Target, a conserved domain protein from Streptococcus: MSQDLLVLAQQFSEEDKAILAAIEQRLVFQVFDSQAALALGALLVEEAVAFGEEPAIRMERLSDGAAIFQYIGNSGGERNIGFAERKMAAVRSTGYSSLYSLALLGDNPQFLDLEATLPVAGAIPIRVDGAMVAILGISGLHHGNDHRLLMVALSKYLGVDLPEYEGLII

Starting design, a 64-residue minibinder: SREEAWRAALREKGRKLRRMLEEARRSPDRPERILAAIRWFLYEPSEDGFTFSLEDIFEFLEED

Predicted starting complex, target first:
Amino acid sequence: MSQDLLVLAQQFSEEDKAILAAIEQRLVFQVFDSQAALALGALLVEEAVAFGEEPAIRMERLSDGAAIFQYIGNSGGERNIGFAERKMAAVRSTGYSSLYSLALLGDNPQFLDLEATLPVAGAIPIRVDGAMVAILGISGLHHGNDHRLLMVALSKYLGVDLPEYEGLII
Amino acid sequence: SREEAWRAALREKGRKLRRMLEEARRSPDRPERILAAIRWFLYEPSEDGFTFSLEDIFEFLEED
Repeated sequence: MSQDLLVLAQQFSEEDKAILAAIEQRLVFQVFDSQAALALGALLVEEAVAFGEEPAIRMERLSDGAAIFQYIGNSGGERNIGFAERKMAAVRSTGYSSLYSLALLGDNPQFLDLEATLPVAGAIPIRVDGAMVAILGISGLHHGNDHRLLMVALSKYLGVDLPEYEGLII
Repeated sequence: SREEAWRAALREKGRKLRRMLEEARRSPDRPERILAAIRWFLYEPSEDGFTFSLEDIFEFLEED
């Protein structure tokens, strides 16, 4: 599977990579404390219901590594949290969302350790004043909804318009 | 049970995916075939109407 991911990483167009990069620049938090994590988590769960999805959701604070929010949908289990953690490991390594990290892997196959990370849709850095202070990861969604759920929930939470992305979502 | 049916459908679709990926890797149009196989797995339901997540692929293909 890792070799197949390397092939898929090369299928992102320059336009798609530009859109993913633009999304990263718009995902700016004014504050991210435990109350913010709870509020964002509740919104993600609410939006997951609207999507007909039951995700696993995890947020980790970088200062001490604490899980400051976790939710496991009724059909999910600890494996879905494990996959979310692997996506979040890609974000920790690169400082970029897990989907954008896959696109960048296509430019440099040594960019990520695919044994230790899972650069696929579902995880994003949480930045305050330019610094990554937390990581959000979700897993267990269908049809590319790991990306779409994040876009809808983050757009609502932050009150920002995000560019539409119609490229490859894995 | 429904879970047993889901698991059986996953195994069957996963076996087909594995064969498609193996054949694709030997093909001169490997990137197109890999992409098509992954899209088929993720977006097309099984005959019983089951759908599968990306995580189902990795968990299935990492089992030995």

The target site combines an N-terminal stretch (Met1, Asp4, Val7, Leu8), hydrophobic side chains (Phe83, Leu118, Val120, Ile170), a basic cluster (Arg79, Arg86, Lys87) and the segment from Ser139 to His143. Binder helices 1 and 2 meet the N-terminal stretch, while helix 3 covers the hydrophobic and basic residues. All structures and binding effects here are computed, not measured.

Each mutant is made from and compared with the incumbent, the best design so far.

Evaluate p.Arg25Tyr: is the predicted binder better, worse or equivalent?

Result: Equivalent. In binder helix 1, Arg25 forms a salt bridge with target Asp4. Tyrosine instead lies against target Gln3 and Asp4, hydrogen-bonding to the latter's side chain and backbone. Elsewhere, binder Tyr43 gains a hydrogen bond and Glu62 loses its salt bridge. These exchanges may cancel, and the edit is not kept.

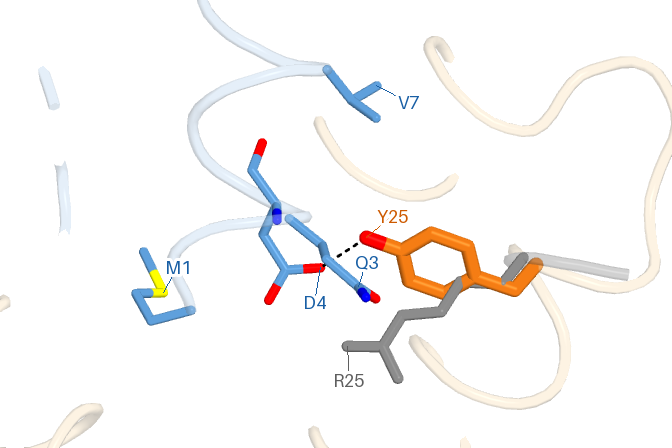
The p.Arg25Tyr edit beside target Gln3 and Asp4, with the old side chain gray, the new one orange and target residues blue. The close-ups each come from a single predicted structure, whose polar contacts are dashed; the text counts only contacts that most of the models share.

Gain, loss or no change in predicted binding from p.Glu55Trp?

Result: Loss. Glu55 in binder helix 3 contacts target Phe83 and Ser139, pairs with Lys87 and hydrogen-bonds to the Gly140 backbone. The mutant cannot be placed reliably, so its contacts are unknown, but a bulky, neutral indole seems a poor substitute for that carboxylate.

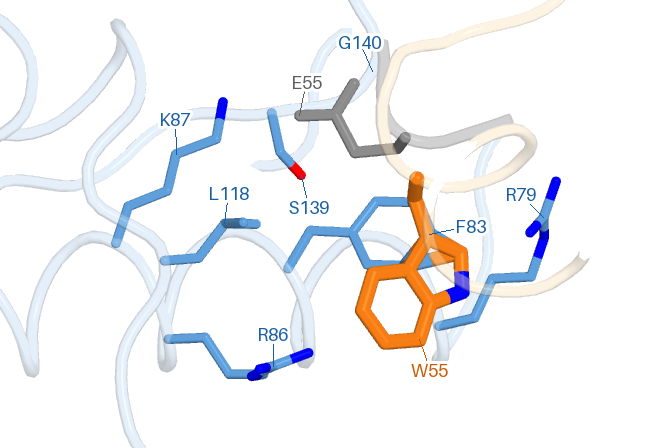
The p.Glu55Trp edit near target Phe83, Lys87, Ser139 and Gly140.

How does p.Leu42Ile/p.Leu54Phe affect computed affinity for the target?

Result: No discernible effect. Binder position 42, in helix 2, only grazes the target with either side chain. In helix 3, Phe54 retains leucine's contacts with target Val120 and Ile170 and adds Met1 and Leu5. Neighboring binder Glu55 trades its hydrogen bond to target Gly140 for one to Ser139. The rearrangement brings no net advantage, and neither edit is kept.

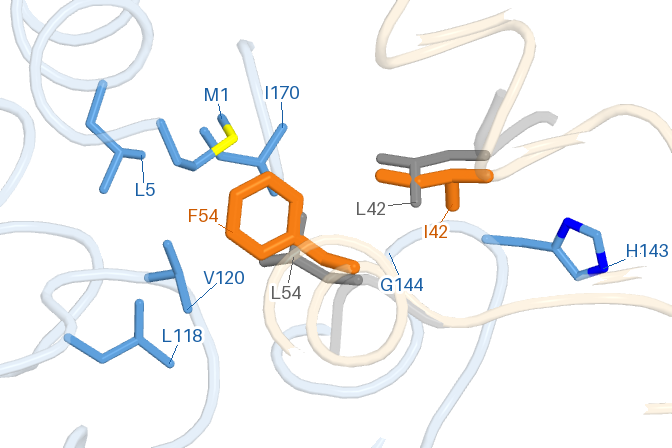
The p.Leu42Ile/p.Leu54Phe edits among target Met1, Val120, His143 and Ile170.

Is p.Phe52Ile/p.Phe58Leu expected to be a stronger binder?

Result: No, it is predicted to be weaker. Binder loop position 52 remains at the fringe of target His142. In helix 3, Leu58 keeps target Met1, Phe83 and Leu118 but loses Leu5 and Val120. Either edit could be responsible, since neither is tested alone.

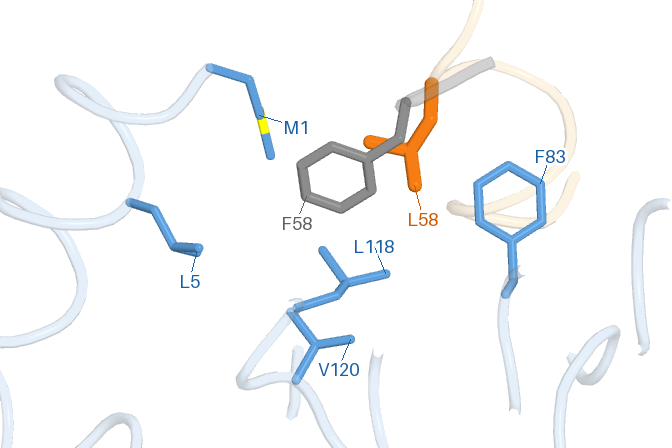
The p.Phe58Leu edit among target Met1, Leu5, Phe83, Leu118 and Val120.

A colleague expects p.Leu35Ser to bind more poorly than the incumbent. Do the predictions agree?

Result: No, predicted binding is comparable. Serine gives up most of this helix 2 position's contact with target Leu8. Binder Ile34 also leaves Leu8, but binder Ile38 moves against it, perhaps compensating. The incumbent keeps Leu35.

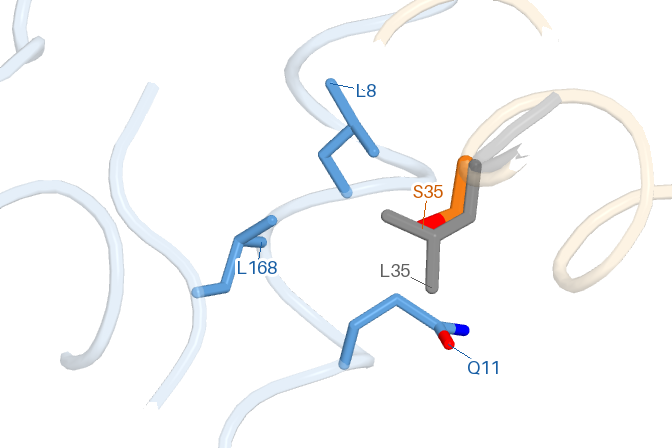
The p.Leu35Ser edit near target Leu8, Gln11 and Leu168.

Evaluate p.Phe58Val: is the modelled binder better, worse or equivalent?

Result: Better. Phenylalanine touches target Met1, Leu5, Phe83, Leu118 and Val120, whereas valine retains only Phe83. The contacts do not explain the gain, though a compact side chain might let helix 3 settle more comfortably. This mutant becomes the incumbent.

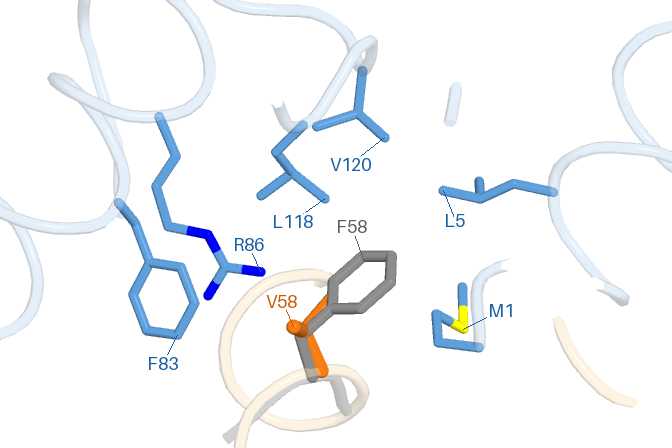
The p.Phe58Val edit among target Met1, Phe83, Leu118 and Val120.

Gain, loss or no change in computed binding from p.Arg25Trp/p.Val58Gln?

Result: A large loss. The edits remove the binder's charged partner for target Asp4 and put a polar amide where valine meets target Phe83. Either could be costly, but with no dependable model of the complex the cause stays open.

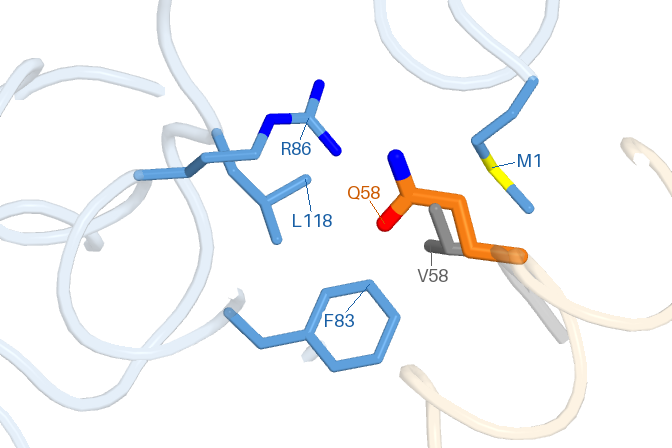
The p.Val58Gln edit near target Met1, Phe83, Arg86 and Leu118.

What does p.Leu21Arg/p.Glu55Leu do to predicted affinity?

Result: It decreases. In binder helix 1, Arg21 adds a salt bridge to leucine's contact with target Asp4, but binder Arg25 loses its own. Binder Leu55 rests against target Asn80 and Phe83, without glutamate's bonds to Lys87, Ser139 and Gly140. Losing that polar network is the likelier cause.

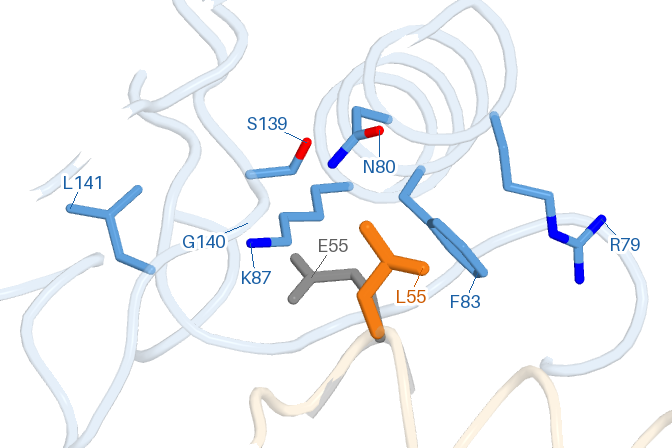
The p.Glu55Leu edit near target Asn80, Phe83, Lys87 and Ser139.

Is p.Leu35Tyr/p.Asp56Glu modelled as a stronger binder?

Result: No, as a weaker one. Binder Tyr35 keeps target Leu8 and adds Leu168. In helix 3, Glu56 loses the salt bridge that aspartate makes with target Arg79. The charge is unchanged, so side-chain length may matter here, although tyrosine could share the blame.

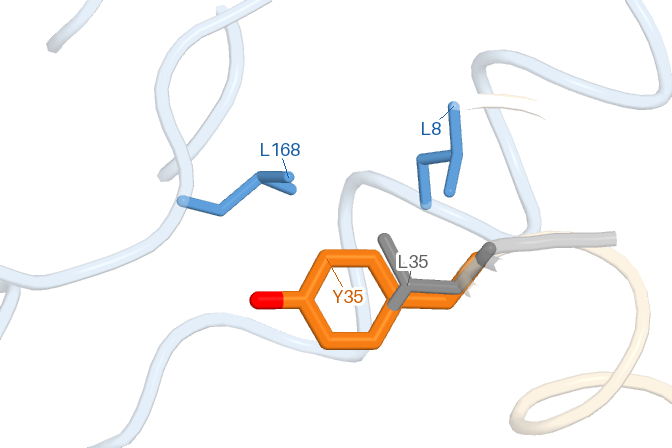
The p.Leu35Tyr edit beside target Leu8 and Leu168.

A colleague suspects that p.Glu62His binds more poorly than the incumbent. Is that the prediction?

Result: Yes, predicted binding weakens. Glu62 in binder helix 3 pairs with target Arg86, while histidine, mostly uncharged, finds no lasting partner. Binder Leu61 also loses target Met1. This single edit suggests that the salt bridge contributes.

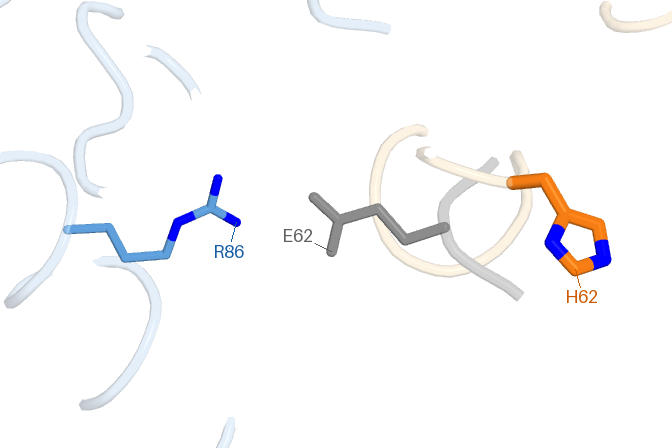
The p.Glu62His edit beside target Arg86.

Evaluate p.Pro31Tyr/p.Glu55Ala: is the predicted binder better, worse or equivalent?

Result: Worse. In binder helix 2, Tyr31 keeps proline's contact with target Val7 and adds Gln10. Binder Ala55 still touches target Phe83 but makes none of glutamate's polar bonds. The extra contacts along helix 2 may be too little to replace them.

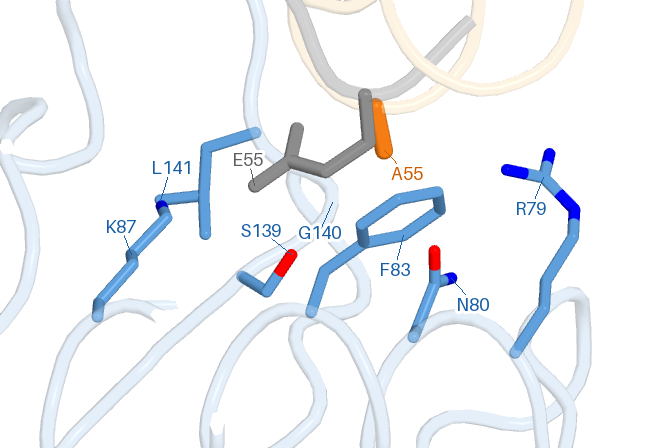
The p.Glu55Ala edit near target Phe83, Lys87, Ser139 and Gly140.

Gain, loss or no change in modelled binding from p.Leu54Phe/p.Glu55Arg?

Result: A large loss. Binder Phe54 keeps target Val120 and Ile170 and adds Met1. Binder Arg55 hydrogen-bonds to target Asn80 but abandons Lys87, Ser139 and Gly140. Since Phe54 is tolerated in an earlier pair, suspicion falls on placing a positive charge by the target's basic cluster.

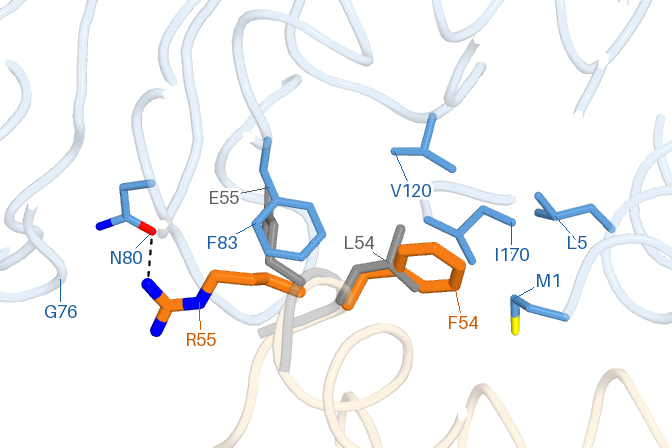
The p.Leu54Phe/p.Glu55Arg edits among target Met1, Asn80, Phe83, Val120 and Ile170.

Evaluate the effect of p.Arg25Tyr/p.Pro31Ser on computed affinity.

Result: It increases. Binder Tyr25 again exchanges a salt bridge for packing and hydrogen bonds at target Asp4. Binder Ser31 only brushes target Val7 and Gln11, but further along helix 2, Leu35 gains target Gln11 and Leu168, and Ile38 gains target Leu8. Tyr25 alone is neutral in the starting design, so the benefit may involve replacing proline, or a combination with Val58. Both edits enter the incumbent.

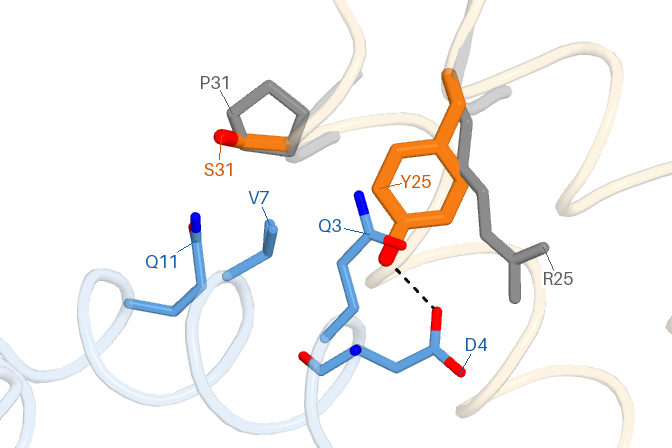
The p.Arg25Tyr/p.Pro31Ser edits along target Gln3, Asp4, Val7 and Gln11.

Is p.Asp56Met/p.Val58Ile predicted to be a stronger binder?

Result: No, it is predicted to be far weaker. Binder Met56 forfeits the salt bridge to target Arg79 and finds no replacement. Binder Ile58 reaches beyond target Phe83 to Met1 and Leu118, while binder Ile38 leaves target Leu8. The lost charge pair, added bulk at position 58, or both may be responsible.

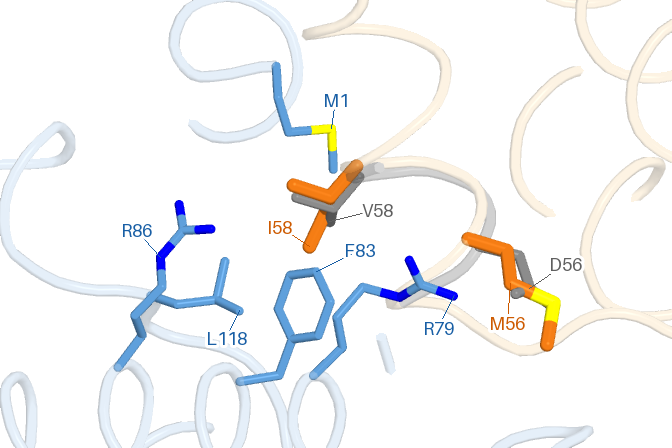
The p.Asp56Met/p.Val58Ile edits among target Met1, Arg79, Phe83 and Leu118.

A colleague thinks p.Glu3Trp binds more poorly than the incumbent. Does the computation agree?

Result: No, computed binding is comparable. Neither residue at this position in binder helix 1 holds a contact with the target, which probably explains why so drastic a swap matters so little. The edit is not kept.

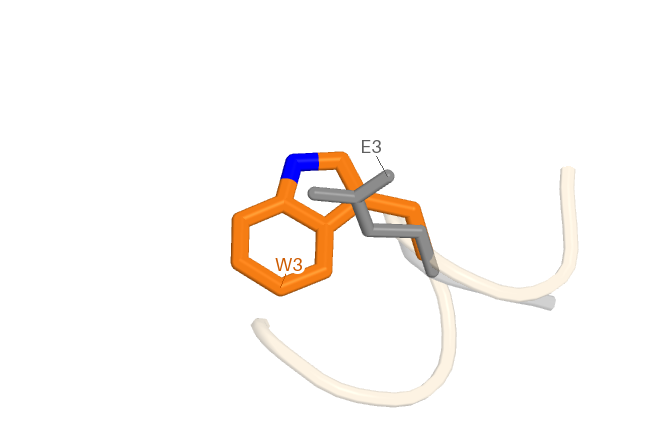
The p.Glu3Trp edit, with no target residue near enough to draw.

Evaluate p.Ser31Ala/p.Ile57Met: is the modelled binder better, worse or equivalent?

Result: Better. In helix 3, binder Met57 settles against target Met1, which Ile57 only skims in the incumbent. Binder Ala31, like serine, hardly reaches target Val7 and Gln11. Methionine's flexible reach and alanine's preference for helices are both plausible contributors, and both edits are carried forward.

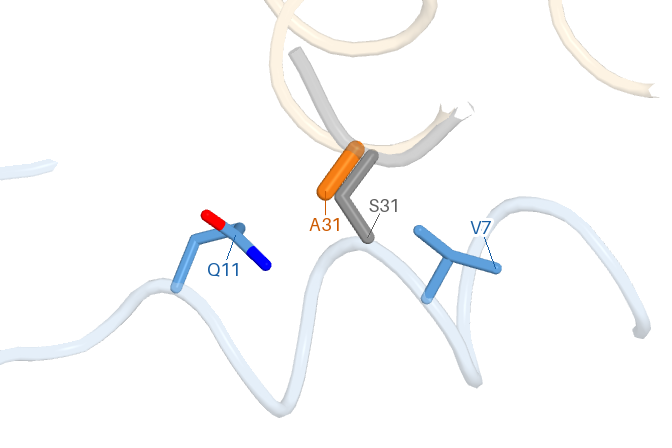
The p.Ser31Ala edit near target Val7 and Gln11.

Gain, loss or no change in predicted binding from p.Leu35Val/p.Glu55His?

Result: Loss. Binder Val35 touches target Gln11 instead of Leu8. Binder His55 preserves much of glutamate's arrangement, including the bond to the target Gly140 backbone, but offers Lys87 a hydrogen bond in place of a salt bridge. This suggests that the charge itself matters, though valine may also carry a cost.

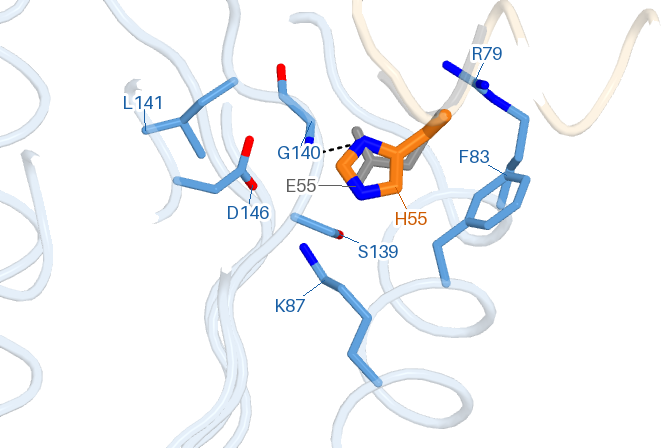
The p.Glu55His edit near target Phe83, Lys87, Ser139 and Gly140.

The best design overall carries p.Arg25Tyr/p.Pro31Ala/p.Ile57Met/p.Phe58Val and is predicted to bind far better than the start, with a confidently modelled interface.

Its sequence: SREEAWRAALREKGRKLRRMLEEAYRSPDRAERILAAIRWFLYEPSEDGFTFSLEDMVEFLEED

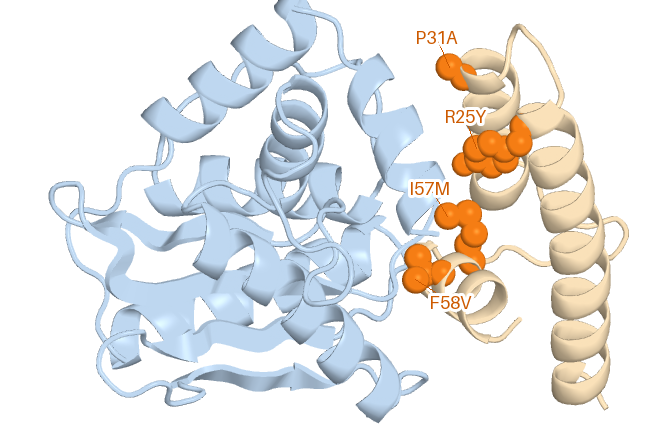
The final complex, with the target pale blue, the binder pale orange and side chains that differ from the start as orange spheres.

Against this target, the predictions favor an acidic helix 3 facing the basic cluster: binder Glu55 with target Lys87, Asp56 and Glu59 with target Arg79, and Glu62 with target Arg86. Glu55 also bonds to the target Gly140 backbone, and every mutant replacing it fares worse, despite the like charge of nearby target Asp146. Support for Glu62 comes from a single edit, support for Asp56 comes only from paired edits, and Glu59 is untested.

The favored hydrophobic surface places binder Leu54 against target Val120 and Ile170, Met57 against target Met1, and a compact Val58 against target Met1 and Phe83. Binder Ile34, Leu35 and Ile38 cover target Leu8, and binder Tyr43 and Thr51 meet target His143. The best design also has Tyr25 hydrogen-bonding to target Gln3 and Asp4 and a small residue at position 31, although these, like Met57, show a benefit only in combination.

The predictions disfavor removing the tested helix 3 acids, especially reversing the charge at position 55, and putting larger or polar side chains in place of Val58. Additional contacts alone are no assurance of stronger predicted binding.